Designing a minibinder for an anti-sigma factor antagonist

A binder for this site on an anti-sigma factor antagonist from Micromonosporaceae must cover nonpolar side chains that lie among arginines, aspartates and small hydroxyl-bearing residues. Burying nonpolar surface is favorable, but taking water from a polar group is costly unless the binder supplies a partner. Nothing here is measured: both the structures and the outcomes come from a predictive model.

The target sequence is MRVRVDRCDPDVPVIHVGGDLAYTTAAPLRTEIDQILGGGPAGLVLDFAELEFIDSTGLSVIVHAWREGQRAGIALRLHAVPRFLATILDMTGVTGLLARTATESDDLTESDRPAATA

The starting binder, with three helices, is SMFKANVQWIINFHKRFLDVVKDYVAQDKAEGPTPKRTALIADLEGVIRLIERTIRELEDAKENGTLEDVRNITEKLIRDISKLP

Predicted complex (target, then binder):
Amino acid sequence: MRVRVDRCDPDVPVIHVGGDLAYTTAAPLRTEIDQILGGGPAGLVLDFAELEFIDSTGLSVIVHAWREGQRAGIALRLHAVPRFLATILDMTGVTGLLARTATESDDLTESDRPAATA
Amino acid sequence: SMFKANVQWIINFHKRFLDVVKDYVAQDKAEGPTPKRTALIADLEGVIRLIERTIRELEDAKENGTLEDVRNITEKLIRDISKLP
């Protein structure tokens, strides 16, 4: 598993995850995510262009990143998601969780539940 | 031991995953039924049952198993989720 951090935009760091994201390799990624979120960026991107394999531990780390980002007000985005990972994210509801985070950002004030408001 | 500590770390993250999916299901139920939401909730309840089984299997592997058992368990969850309707 390869992890590389790109800070070309210091407000939105990008973590490039390559190879296998699995039970033996997930802890270093989780540690890097936690360090970056602790710095208080505006957003975080996980880039999976070079991802080759994921197990449920790796998936749990992605969910962890979403939850910790949500708690800190930091928007998580996934980029270059390969088809096999997109299928898994859809089936586990993670895609829906990411969409709900965007909706919750828009709904910072109490709003009418029957109609969407800004 | 280091093995048991590593497996416990893996178990804890699966428990966090389980809690997040359960919270999502609870929020979707509170928004009221639609055919799309009802189908999503049924799918996610299936995912919940698979994660719960996985946690039980990991707890057994922590006490009675090997790293190969842990690998098989965490890979199996992904395959089983991919087979849900």

Each mutant is compared with the working design, the best one up to that point.

I81L, in binder helix 3, is strongly disfavored by the calculation. The isoleucine rests on target M91 and T92, whereas the mutant cannot be placed reliably on the target. Since the two side chains are isomers, shape is the likely cause.

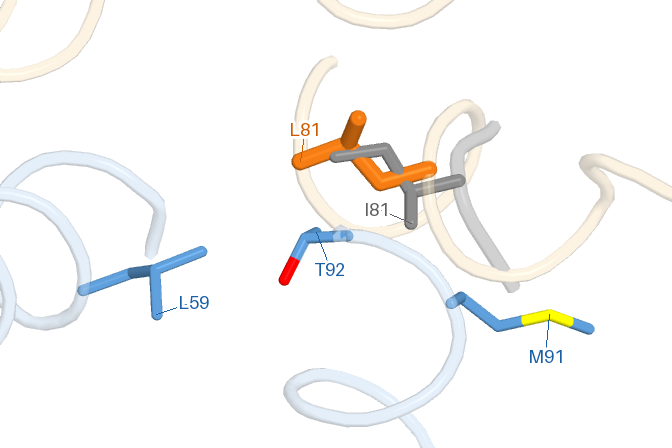
I81L near target L59, M91 and T92, with the old side chain gray, the new one orange and target residues blue. Dashes in these pictures mark polar contacts in a single prediction; the description keeps to bonds found in a majority of the models.

With R16H, in helix 1, the modelled interface deteriorates. The arginine lies against target R67, close to the like charges of that residue and target R30. Histidine should ease the repulsion, but the binder adopts a different pose in which it only grazes target S56. Removing the charge is apparently not enough.

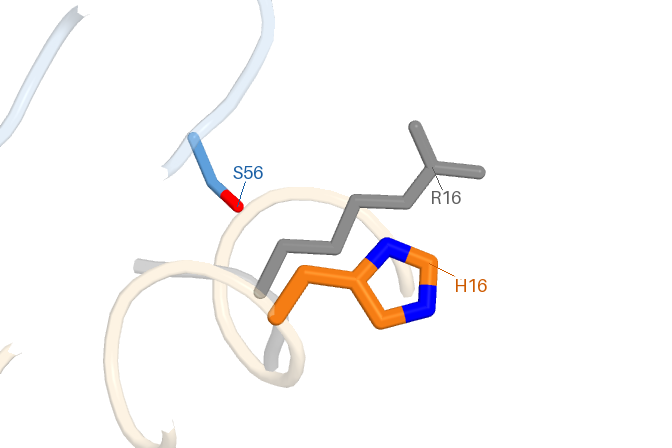
R16H near target S56, with the old binder laid onto the new pose.

S82L, in helix 3, is strongly favored by the calculation. Serine hardly reaches target I88, while leucine sits against both T87 and I88, probably burying nonpolar surface that was left open. The replacement enters the working design.

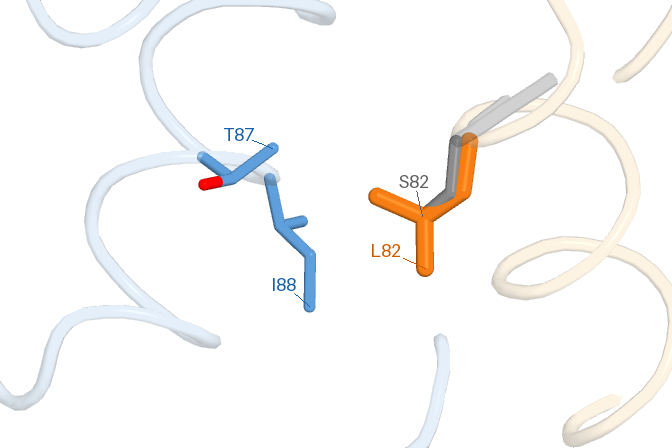
S82L near target T87 and I88.

When T34S, in a loop, is paired with T74N, in helix 3, the modelled interface deteriorates sharply. Binder T34 has no lasting target contact, but T74 hydrogen-bonds to target D55 and, through its backbone, to S56. The mutant has no dependable pose. Suspicion falls on position 74, though this pair alone cannot settle the matter.

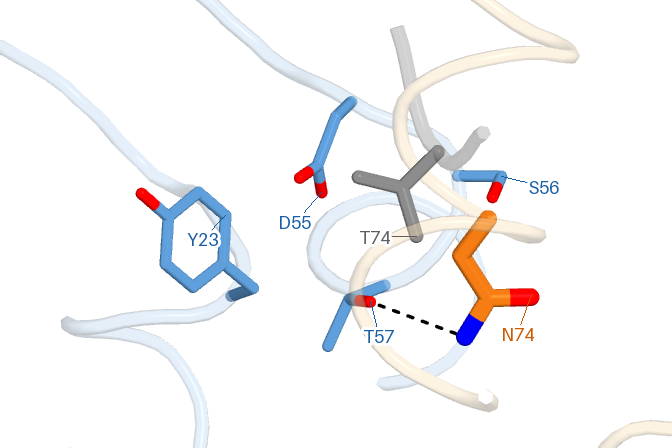
T74N near target Y23, D55, S56 and T57.

L44M in helix 2, combined with E75T in helix 3, is strongly disfavored. Position 44 shifts its contact from target T92 to G93. Glutamate 75 leans on target F53, whereas the shorter threonine merely brushes F53 and D55. Either change in packing could be responsible.

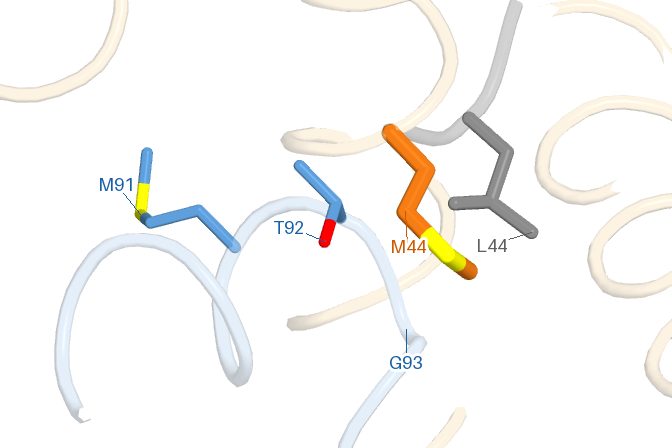
L44M near target M91, T92 and G93.

Y24L, in helix 1, makes the modelled interface deteriorate greatly. Tyrosine spans target G93, L97 and R100; leucine keeps G93 and L97 but loses R100. The reach of the ring, and a flat face suited to lying against arginine, may be what is missed.

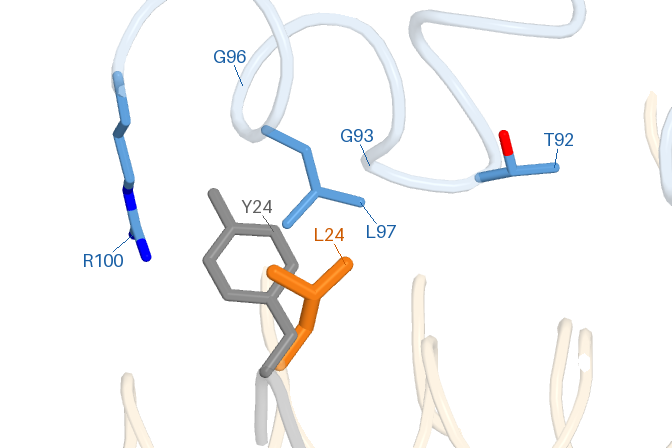
Y24L near target T92, G93, G96, L97 and R100.

T74N on its own is strongly disfavored. Again no reliable complex is predicted, so this replacement does the damage without help from T34S. Asparagine can form hydrogen bonds, but its larger amide presumably cannot reproduce the close fit of threonine against target D55 and S56.

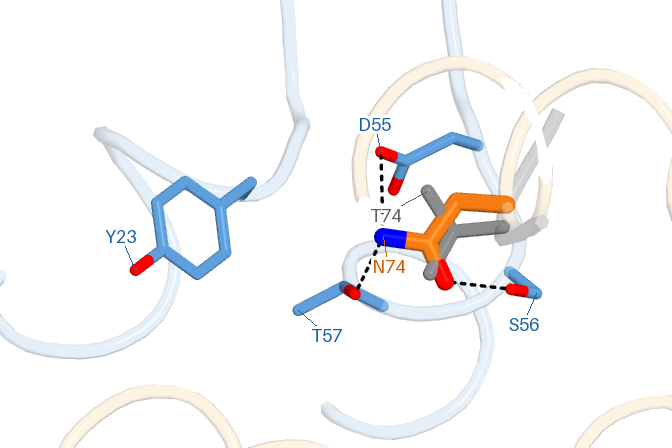
T74N near target Y23, D55, S56 and T57.

With I10V, in helix 1, the modelled interface deteriorates sharply. Isoleucine only skims target Y23 and T57, and valine actually makes firmer contact with Y23. However, binder R71 loses its hold on that ring, so the cost may arise away from the replaced residue.

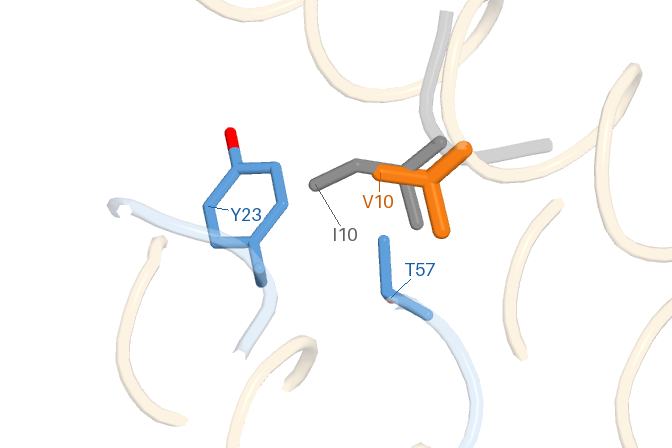
I10V near target Y23 and T57.

F17Q in helix 1, together with V70I in helix 3, is strongly disfavored. Binder F17 covers target L59, V63 and T92, and binder V70 meets target Y23; the mutant has no trustworthy placement. A polar amide is a poor match for that largely nonpolar patch, but extra bulk at position 70 may also contribute.

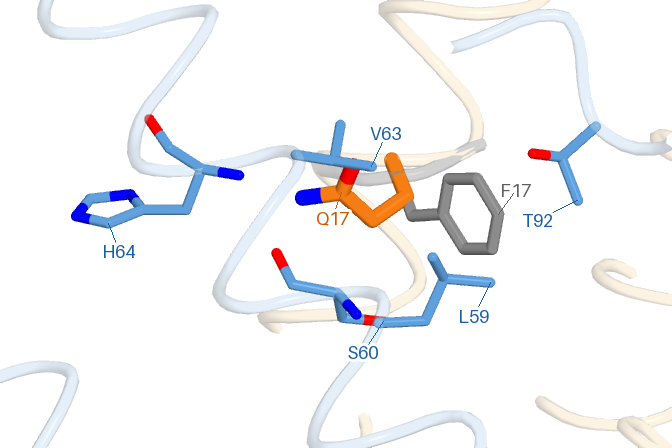
F17Q near target L59, S60, V63, H64 and T92, with the mutant laid onto the earlier design's pose.

The calculation strongly disfavors Q27R, in helix 1. Glutamine hydrogen-bonds to target R100, which the new arginine scarcely touches. A side chain able to accept a hydrogen bond has given way to a like charge, a plausible reason for the loss.

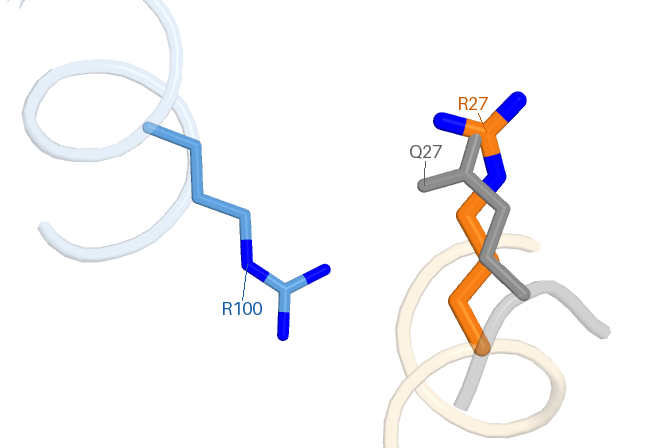
Q27R near target R100.

I81L, now beside binder L82, is again strongly disfavored. Isoleucine presses on target T92, whereas leucine makes only glancing contact with L59, I88 and M91. Elsewhere, binder I10, V47 and L84 gain contacts and W9 loses target T57. These scattered gains apparently do not make up for a poor local fit.

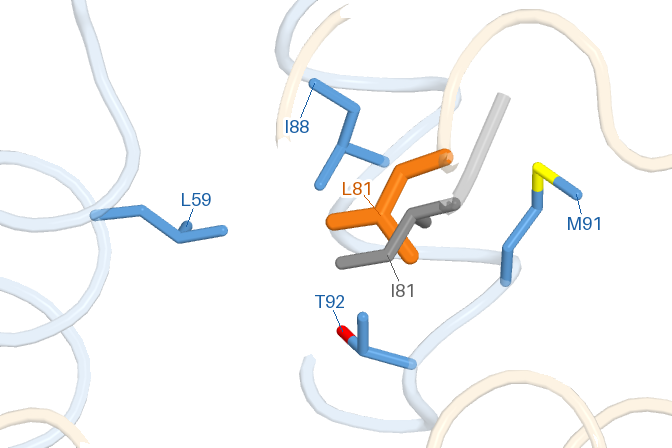
I81L near target L59, I88, M91 and T92.

With R71V, in helix 3, the modelled interface deteriorates greatly. Arginine lies against target Y23, and with valine the binder's position becomes uncertain. The long side chain probably covers the ring in a way that a short, branched one cannot.

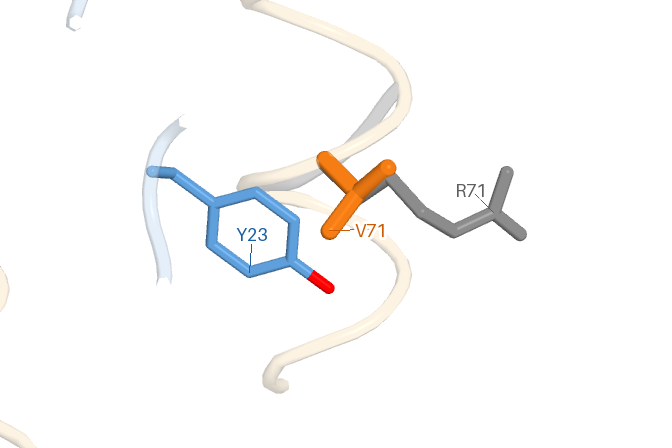
R71V near target Y23, with the mutant laid onto the earlier design's pose.

With F13E, in helix 1, the modelled interface improves. Phenylalanine contacts target R30, S60, V61 and H64, and glutamate exchanges this packing for a salt bridge to R30. A polar partner for that arginine seems worth more than a ring beside it. F13E joins S82L in the working design.

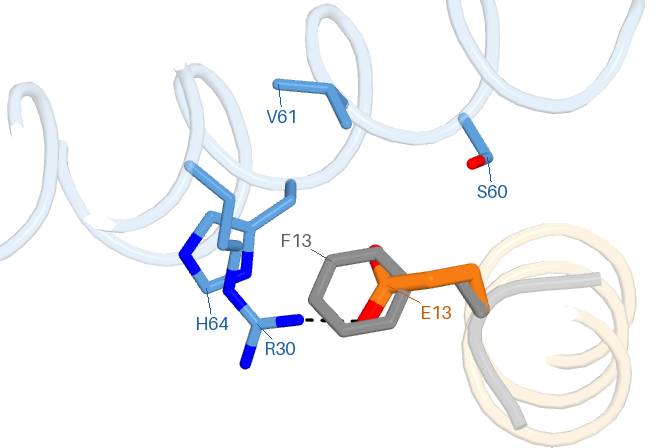
F13E near target R30, S60, V61 and H64.

I81M leaves the modelled interface about as good as before. Methionine keeps target T92 but gives up M91, while binder I78 gains target L59. Its flexible, unbranched chain may adapt to a space that the forked end of leucine fits badly. The working design retains isoleucine.

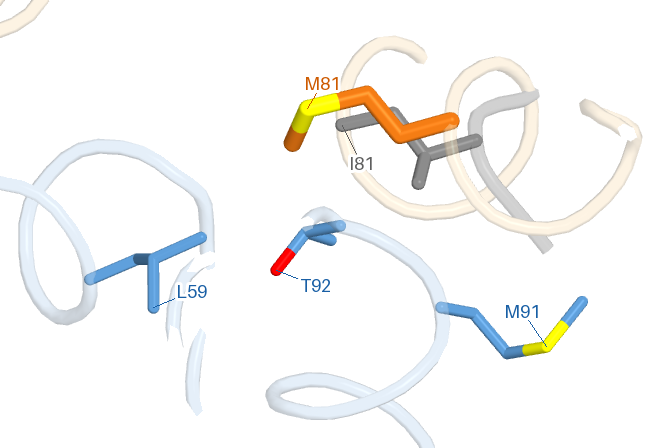
I81M near target L59, M91 and T92.

E13Q is neither favored nor disfavored. The salt bridge to target R30 becomes a hydrogen bond, suggesting that a polar partner matters more here than a full negative charge. Glutamate stays.

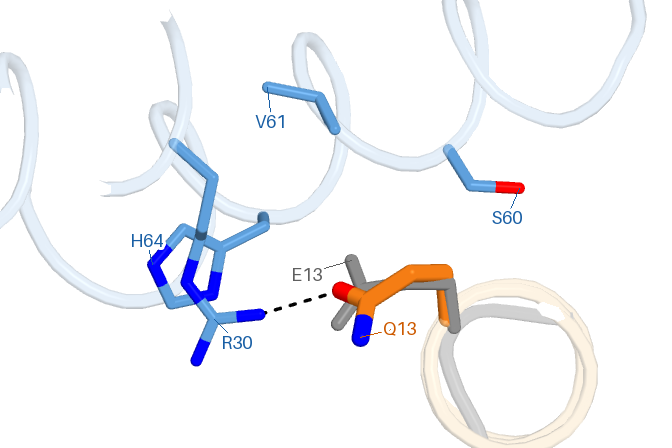
E13Q near target R30, S60, V61 and H64.

H14Y in helix 1, with L44R in helix 2, is strongly disfavored. Histidine hydrogen-bonds to target S56 and nestles against S56 and T57, while the leucine lightly touches target T92 and G93. The mutant finds no convincing pose. Tyrosine may be too large, though its effect cannot be separated from that of the new charge.

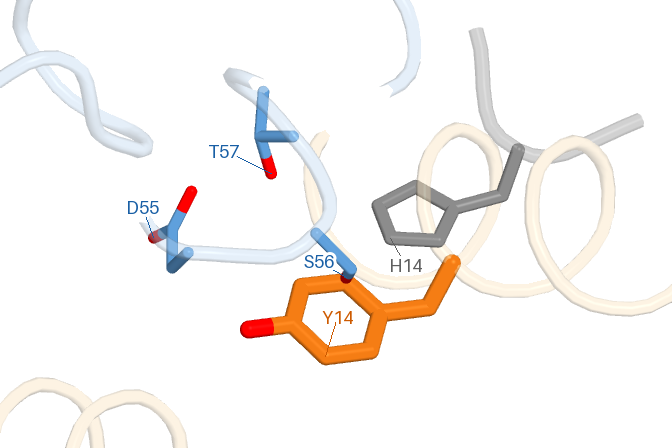
H14Y near target D55, S56 and T57.

When R16T in helix 1 is paired with D43R in helix 2, the modelled interface improves. Threonine removes a positive charge near target R30 and settles against H64 and R67. Aspartate 43 has no steady partner, whereas arginine hydrogen-bonds to the backbone of target D90 and M91 and lies along M91. Either replacement or both may account for the gain, and both are carried forward.

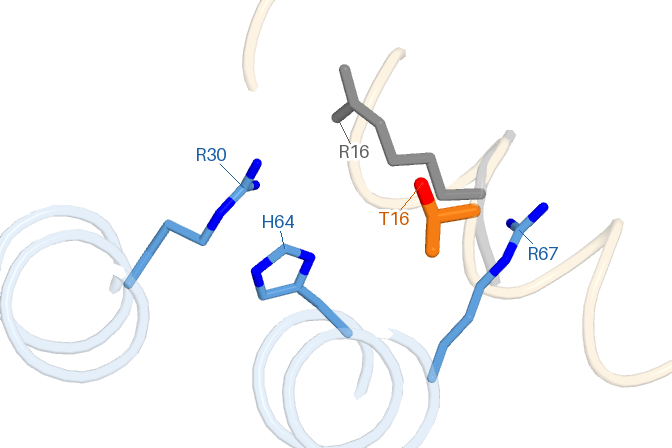
R16T near target R30, H64 and R67.

W9F, in helix 1, makes little difference to the calculation. Either ring covers target A26, A27 and R30, so the smaller one appears sufficient. Elsewhere, binder E13 gains target V61 and binder R43 loses its bond to target D90. Tryptophan is retained.

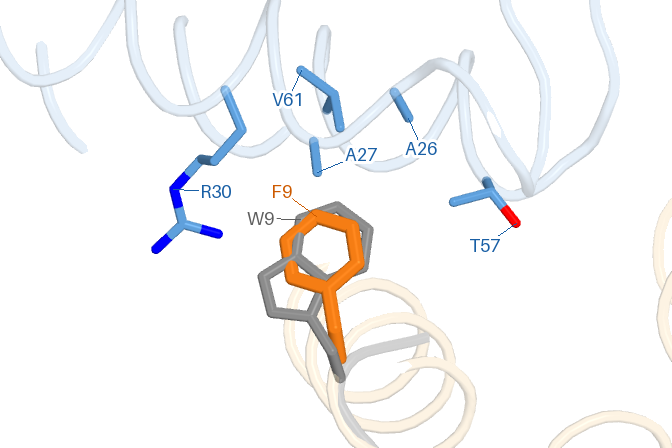
W9F near target A26, A27, R30, T57 and V61.

The best design overall carries F13E, R16T, D43R and S82L. The calculation strongly favors it over the start and predicts its interface with confidence.

Its sequence is SMFKANVQWIINEHKTFLDVVKDYVAQDKAEGPTPKRTALIARLEGVIRLIERTIRELEDAKENGTLEDVRNITEKLIRDILKLP

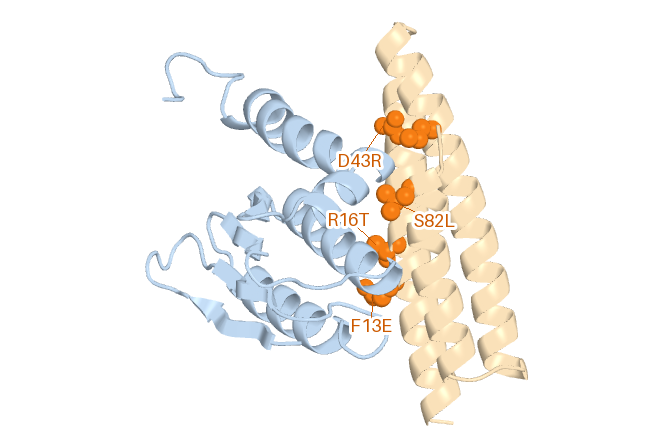
The final complex, with the target pale blue, the binder pale orange and side chains that differ from the start as orange spheres.

Along binder helix 1, the predictions favor a mixture of rings and polar partners. The rings are tryptophan or phenylalanine at 9, phenylalanine at 17 over target L59 and V63, and tyrosine at 24 reaching target R100. The polar partners are glutamate or glutamine at 13 for target R30, histidine at 14 for target S56, and Q27 and D28 for target R100. Position 10 prefers isoleucine to valine. Threonine at 16 is favored together with arginine at 43 in helix 2; the evidence for these, as for H14 and F17, comes from paired replacements, and D28 is supported only by its modelled salt bridge.

Along helix 3, the predictions favor arginine at 71 against target Y23, threonine at 74 beside target D55 and S56, isoleucine or methionine at 81 on target T92, and leucine at 82 over target T87 and I88. They argue against histidine at 16, a positive charge at 27 and shorter aliphatic side chains at 24 or 71, and against assuming that look-alikes, such as asparagine at 74 or leucine at 81, will fit.